# Reshaping a minibinder for a TetR family regulator

The target is a TetR family transcriptional regulator C-terminal domain-containing protein from an unclassified Paenibacillus. The site is mostly helical, with aromatic and methionine side chains lying among charged ones.

Target sequence: MADDKMNAMVENSSEHFKNMPSAADQIRYMFDRFRQQSLDELRKWLAFHLEFMLYAARQPELTERWNQYASKALLFMQEIMEGGIKTGEFRSDLDIAAASLLFWSVRDGLALQFMLSGEETDYKSMINEMEKKVFRYIIG

Starting minibinder, 77 residues: MIPDVDKEELKNGENYDSFLVDEDEDGVKTYLGKNTKTGEYVLFDYEDGEIKILYVTKNPDFYLDVLFLQRVFPPFR

Predicted structure:
Amino acid sequence: MADDKMNAMVENSSEHFKNMPSAADQIRYMFDRFRQQSLDELRKWLAFHLEFMLYAARQPELTERWNQYASKALLFMQEIMEGGIKTGEFRSDLDIAAASLLFWSVRDGLALQFMLSGEETDYKSMINEMEKKVFRYIIG
Amino acid sequence: MIPDVDKEELKNGENYDSFLVDEDEDGVKTYLGKNTKTGEYVLFDYEDGEIKILYVTKNPDFYLDVLFLQRVFPPFR
């Protein structure tokens, strides 16, 4: 079983995240990770992501597993945004479910735009633009 | 018994697609691979030309957990 390795990877990947002093810093850290992932590696991961989604569309038991996987990302971002609302970092009237869905929709749409073409520098510029728009939206 | 994983095919990408899951401070890279013929998922480490097979499975729950981890924490540097 790979439980010890998986637990180590989760702990290593999230250690800096857990030590962030604020919800805004947590979101900035996620954008730093997005920028540092090479476009080539994004494309490889995205192929796995899309392939499973297509398989799940035709098999009800896989559809449920896909939905659980997708929900984990939505809830992950919702928890960060909820924390920022509690601390006053983010606007108090933020609809966190809608904001989280919008966040991942834009992230996925941006990845799709660069899946088959586009340059690394243009990709990183668009990640920067996404970050600016996200913060404008959640701060108000 | 666990692995009839051909490490040379895995290293060369023959019959395998893979993506980077993690890289530690020592430069050890962890990948998730998929055998394009059997559909088996392989978690493995790569360091200095050496592959160490960590886990082989067809379990979609394991696969999706790895996919989720990299979705929220894509590898840096």

All structures, and all judgments of tighter, weaker or unchanged binding, are computed rather than measured. Each round alters the best design so far, and its substitutions are kept only if predicted binding improves.

## Round 1: D65Q

Problem: In which direction does D65Q push binding?

Solution: Nowhere; predicted binding stays about level. The binder's helical Asp65 forms a salt bridge with target Lys72, while neutral glutamine only grazes target Met6 and Tyr69. That bridge appears dispensable.

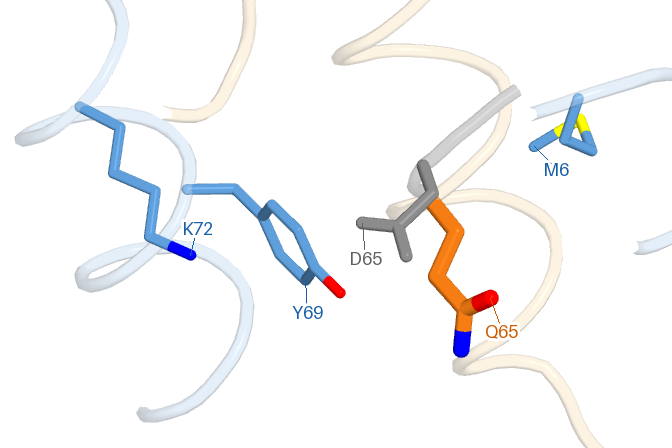
D65Q, with the old side chain in gray, the new one in orange, and target Met6, Tyr69 and Lys72 in blue. Each close-up shows one of several predicted models, with close polar atoms joined by dashes; a bond that most other predictions lack is treated as absent in the text.

## Round 2: D45A

Problem: Would the D45A variant bind more weakly than the best design so far, or more strongly?

Solution: Probably neither; the predictions are roughly equal. Alanine removes this strand position's salt bridge to target Lys5, and binder Thr30 loses its hydrogen bond to the same lysine. Water may compensate for these polar links.

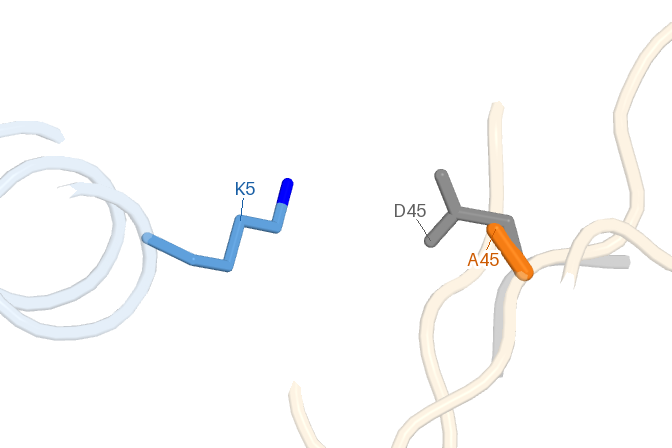
D45A beside target Lys5.

## Round 3: G33A, F68M, V72I

Problem: True or false: the variant with G33A, F68M and V72I binds less tightly.

Solution: True, it is predicted to bind less tightly. In the binder's helix, Phe68 rests against target Tyr69, Lys72 and Ala73, but methionine retains only Tyr69. Binder Ile72 trades target Trp104 for Lys72 and Ala73, while strand position 33 stays marginal. Poorer aromatic packing is plausible, though no substitution is isolated.

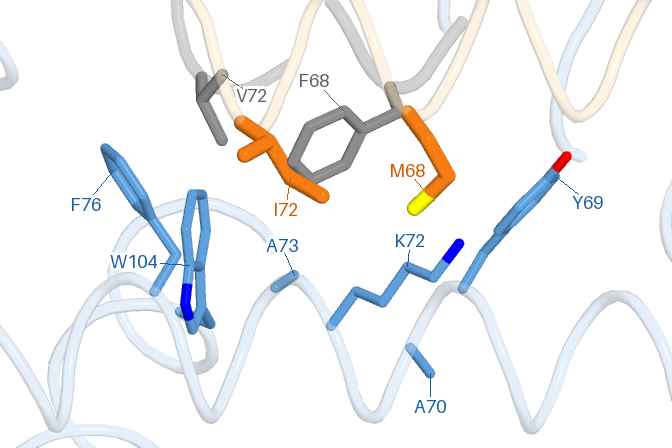
V72I and F68M among target Tyr69, Lys72, Ala73, Phe76 and Trp104.

## Round 4: P74W

Problem: Does the P74W variant bind more tightly?

Solution: No, about as tightly in the model. Tryptophan preserves this loop position's backbone hydrogen bond to target Arg33 and its contact with Gln37, but loses target Phe34. The larger ring finds no new partner.

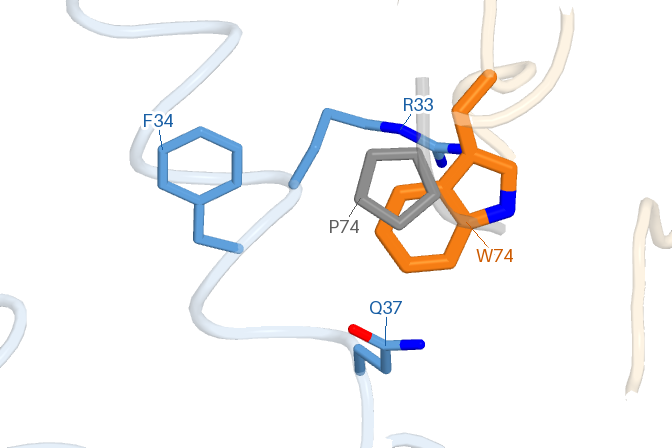
P74W near target Arg33, Phe34 and Gln37, with the old binder laid onto the new pose.

## Round 5: Y41F

Problem: Which way does Y41F move binding?

Solution: Neither way, by the computation. Binder Tyr41, on a strand, only brushes target Phe52, and phenylalanine makes no lasting contact. The hydroxyl seems to contribute little.

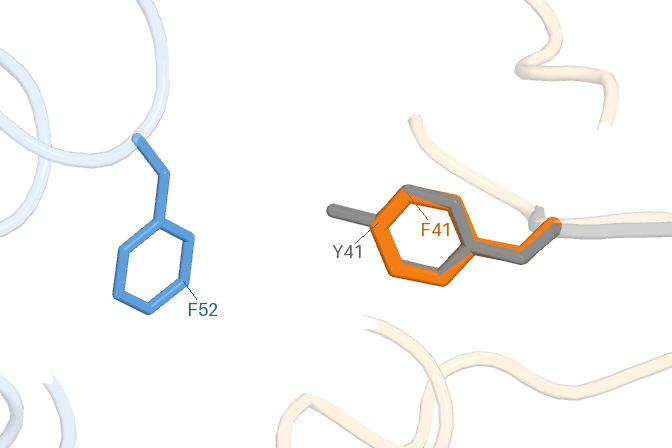
Y41F near target Phe52.

## Round 6: P60G, Q70K, F76W

Problem: Would P60G, Q70K and F76W together weaken binding or strengthen it?

Solution: Weaken it greatly, the model predicts. Originally, binder Pro60 meets target Phe52, Leu62 and Arg65, binder Gln70 skims target Trp45, and binder Phe76 lies against target Arg33 and Gln36. The variant cannot be placed reliably, so its contacts offer no explanation. Glycine might loosen the helix, but that is conjecture.

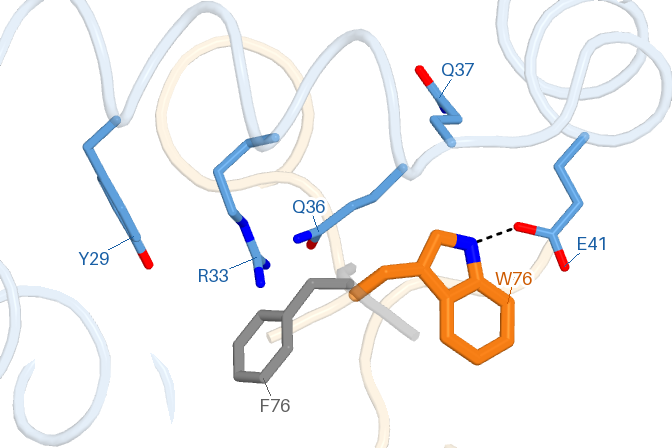
F76W with target Tyr29, Arg33, Gln36, Gln37 and Glu41.

## Round 7: F68Y, L69K, P75E

Problem: True or false: combining F68Y, L69K and P75E loosens binding.

Solution: False; predicted binding is roughly equal, although the pose shifts. Binder Tyr68 gives up target Ala73, and binder Lys69 exchanges target Met9 for Met6. In the binder's loop, Glu75 forms hydrogen bonds to target Ser13 and Tyr29 that proline lacks. Gains and losses may cancel.

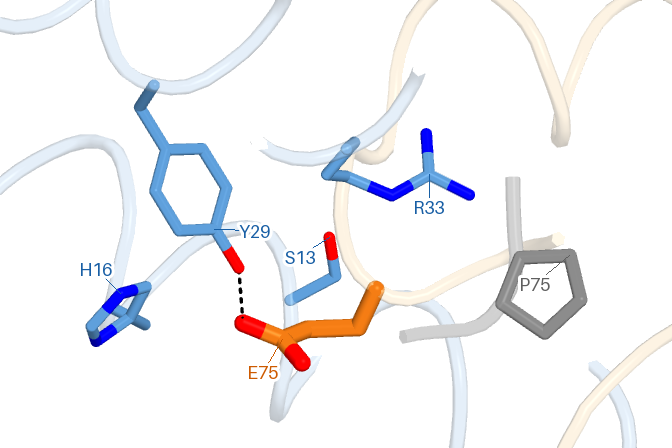
P75E near target Ser13, His16, Tyr29 and Arg33, with the old binder overlaid on the new pose.

## Round 8: E23M, F62M, R71K

Problem: Does the variant with E23M, F62M and R71K bind more tightly?

Solution: No, it is predicted to bind far less tightly. Binder Lys71 keeps arginine's partners, including the salt bridge to target Asp108, and binder positions 23 and 62 have little contact before or after. Binder Leu67 loses target His49, but the contacts do not explain so large a drop.

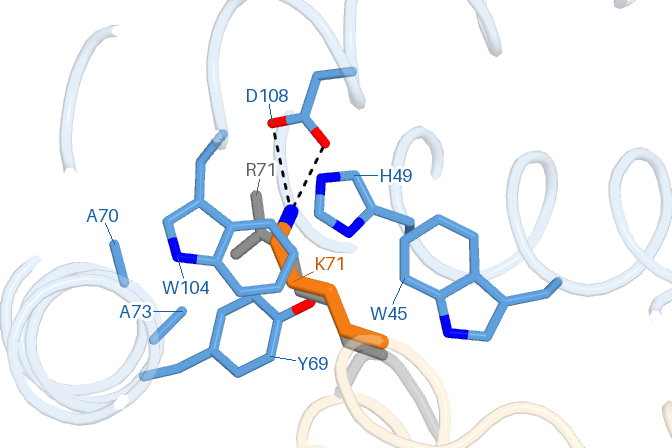
R71K among target Trp45, His49, Ala73, Trp104 and Asp108.

## Round 9: F19W, Y41W, L54A

Problem: In which direction do F19W, Y41W and L54A push binding?

Solution: Steeply downward in the prediction. Beforehand, binder Phe19 nestles against target Lys44, Trp45 and Phe48, binder Tyr41 grazes target Phe52, and binder Leu54 meets target Lys5. Afterward, no dependable arrangement emerges. The tryptophans may crowd the sheet's face while alanine leaves a gap.

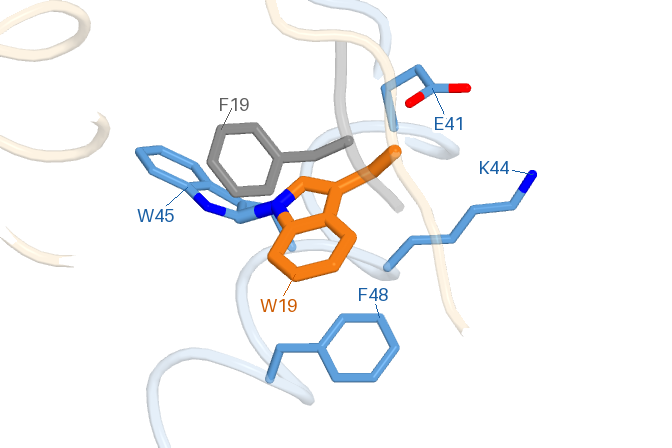
F19W with target Glu41, Lys44, Trp45 and Phe48.

## Round 10: E23Q, F62H, D65E

Problem: Would the variant with E23Q, F62H and D65E be a weaker or a stronger binder?

Solution: Much weaker, by prediction. Binder Glu65 lies against target Met6 and Tyr69 instead of pairing with Lys72, binder His62 makes only glancing contact, and position 23 stays unengaged. Binder Leu67 also loses its packing and backbone hydrogen bond with target Trp45. Since D65Q sheds the same salt bridge harmlessly, a disturbed helix fit seems the likelier cause.

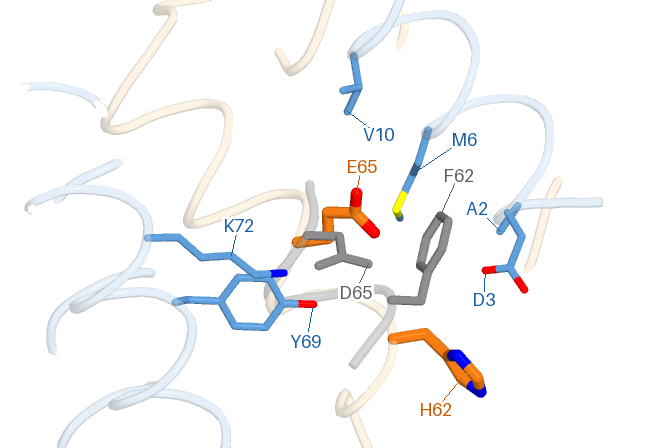
D65E and F62H near target Ala2, Asp3, Met6, Tyr69 and Lys72.

## Round 11: L20F

Problem: True or false: the L20F variant binds less tightly.

Solution: False; computed binding is about the same. Either residue hydrogen-bonds to target Glu41 through the strand's backbone, which probably explains why the side chain can change.

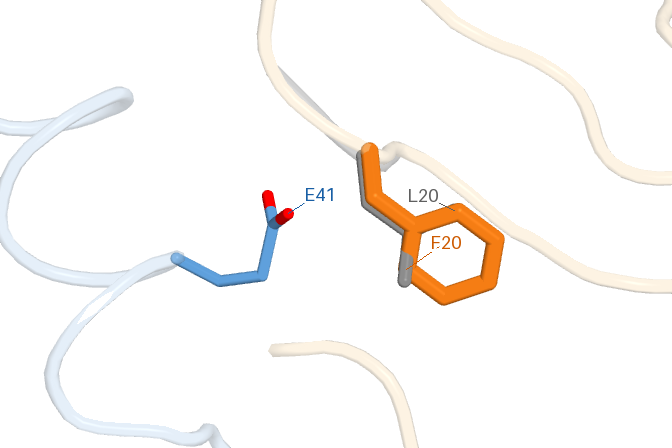
L20F beside target Glu41.

## Round 12: S18I

Problem: Does S18I make binding tighter?

Solution: No, it is predicted to weaken it. Serine and isoleucine both only skim target Lys44 and Phe48. Elsewhere, binder Asp17 approaches the like-charged target Glu51, and binder Leu67 loses target His49. That charge pairing also appears in neutral rounds, so the cause remains unclear.

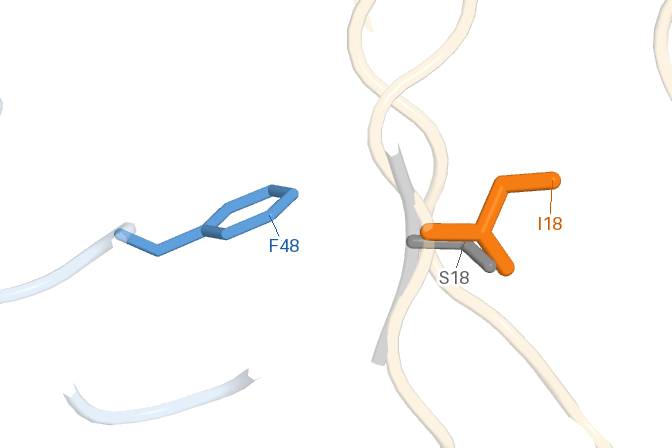
S18I beside target Phe48.

## Round 13: K34A

Problem: Which way does K34A send binding?

Solution: Sharply downward, as modelled. Binder Lys34 extends from a strand along target Phe48 to form a salt bridge with Glu51. Alanine keeps only the ring contact, while binder Tyr63 and Asp65 lose their polar links to the target. The Glu51 bridge also vanishes in round 7 without a net penalty, so lysine probably helps by supporting the surrounding interface as well.

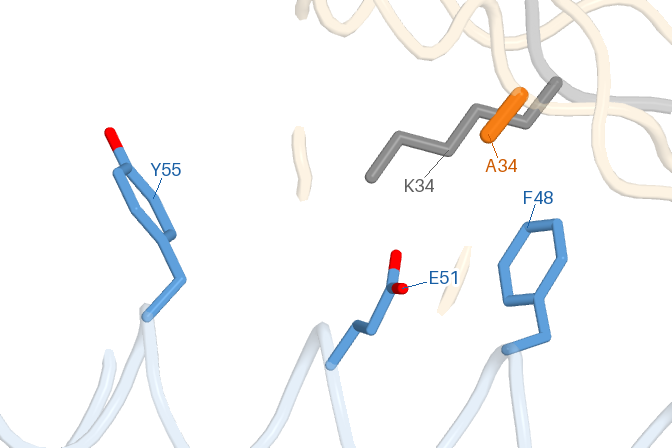
K34A with target Phe48, Glu51 and Tyr55.

## Round 14: D22R

Problem: Would the D22R variant hold the target more weakly or more strongly?

Solution: Probably neither; expected binding is similar. Arginine keeps this strand position against target Met9 and adds hydrogen bonds to target Asn12 and Ser13. Losses elsewhere, including binder Phe19's contact with target Lys44, may offset them.

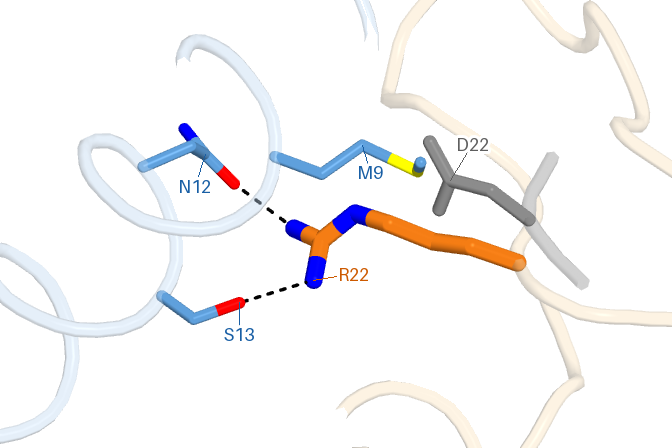
D22R near target Met9, Asn12 and Ser13.

## Round 15: F68Y, R71E, P74D

Problem: True or false: the variant with F68Y, R71E and P74D binds less tightly.

Solution: True, according to the model. Binder Arg71 lies against target Trp45 and Trp104 and pairs with Asp108, a setting suited to a long, positive side chain. Glutamate loses those contacts, and the pose shifts. Binder Asp74 also loses the backbone hydrogen bond to target Arg33, and binder Tyr68 retains only target Lys72. Charge reversal is a plausible but unisolated cause.

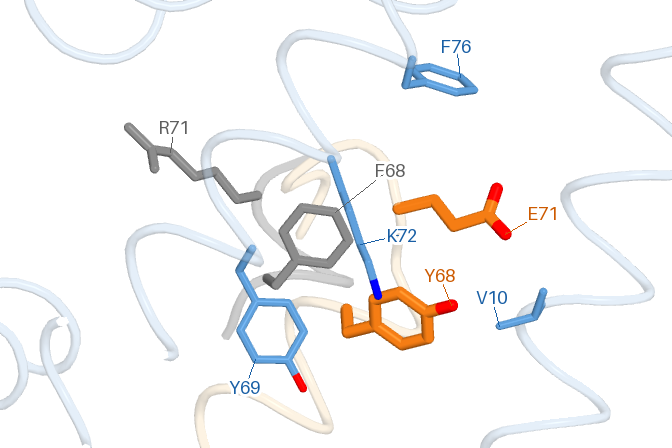
R71E and F68Y near target Val10, Tyr69, Lys72 and Phe76, with the old binder superimposed on the new pose.

## Round 16: Y55F

Problem: Does the Y55F variant bind more tightly?

Solution: No, predicted binding is about as tight. Either ring on this strand meets target Ala2, suggesting the hydroxyl is unnecessary. The starting sequence remains the best design so far.

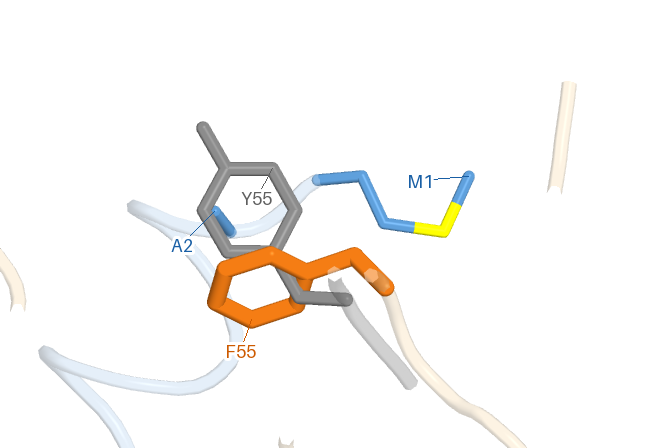
Y55F beside target Met1 and Ala2.

## Round 17: Q70Y

Problem: In which direction does Q70Y push binding?

Solution: Upward, by prediction, so it is carried forward. Where glutamine only brushes target Trp45, tyrosine settles against it and hydrogen-bonds to target Gln37 and the backbone of Leu42. A ring tipped with a hydroxyl suits this mixed aromatic and polar patch. That apparently outweighs binder Leu67's reduced packing and binder Phe73's lost backbone hydrogen bond to target Arg33.

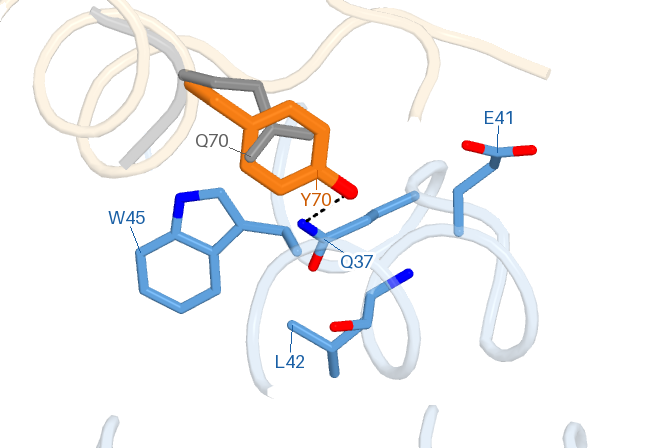
Q70Y among target Gln37, Glu41, Leu42 and Trp45.

## Round 18: D22Y, P60L, F76V

Problem: Would adding D22Y, P60L and F76V to the Q70Y design make binding weaker or stronger?

Solution: Stronger, the model predicts, and all are kept. Binder Tyr22 retains target Met9 and adds packing and a hydrogen bond with Asn12. Binder Leu60 keeps only target Phe52 among proline's partners, while binder Val76 preserves contact with target Arg33 and Gln36. Binder Tyr70 shifts its packing from target Gln37 to Leu42. The new ring may help, but no substitution can be credited alone, and D22R suggests that a hydrogen bond to target Asn12 is no guarantee.

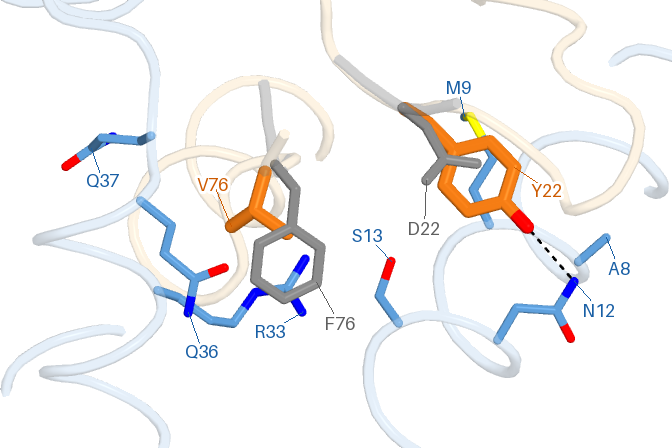
D22Y and F76V with target Met9, Asn12, Arg33 and Gln36.

## The resulting design

The overall best design carries D22Y, P60L, Q70Y and F76V. It is predicted to bind far better than the start, with a confidently modelled interface.

Final sequence: MIPDVDKEELKNGENYDSFLVYEDEDGVKTYLGKNTKTGEYVLFDYEDGEIKILYVTKNLDFYLDVLFLYRVFPPVR

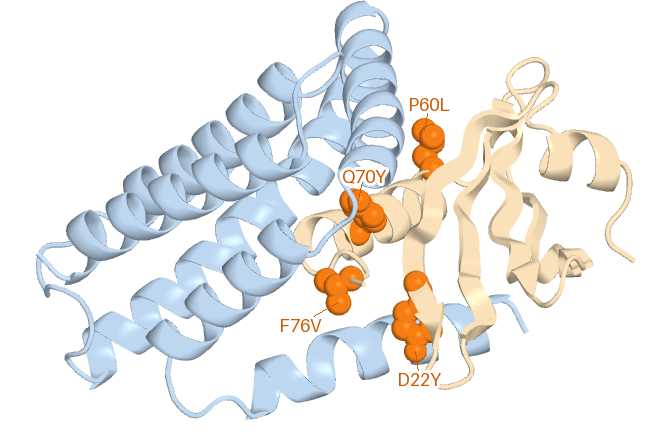
The final complex, with the target in pale blue, the binder in pale orange and the substituted side chains as orange spheres.

## What this target wants

The predictions favor a binder helix that lays hydrophobic Tyr63, Leu64, Leu67, Phe68 and Val72 across the target's aromatic residues. The clearest gain comes from tyrosine at binder position 70, which combines ring packing with hydrogen bonding. Beside it, arginine at 71 suits the target's tryptophans and Asp108. The following loop adds packing through binder Phe73 and a backbone hydrogen bond at 74.

On the binder's sheet, the predictions favor keeping the long, positive Lys34 and the aromatic Phe19 against target Phe48. Binder Tyr22, Leu60 and Val76 are favored as a group. The salt bridges from binder Asp45 and Asp65 each appear optional, as do the hydroxyls of Tyr41 and Tyr55.

The predictions argue against alanine at binder position 34 and isoleucine at 18. With less certainty, because these substitutions come in groups, they also discourage replacing binder Arg71, putting glycine at 60, changing Phe68 and Val72 to methionine and isoleucine, and loading the sheet with tryptophans.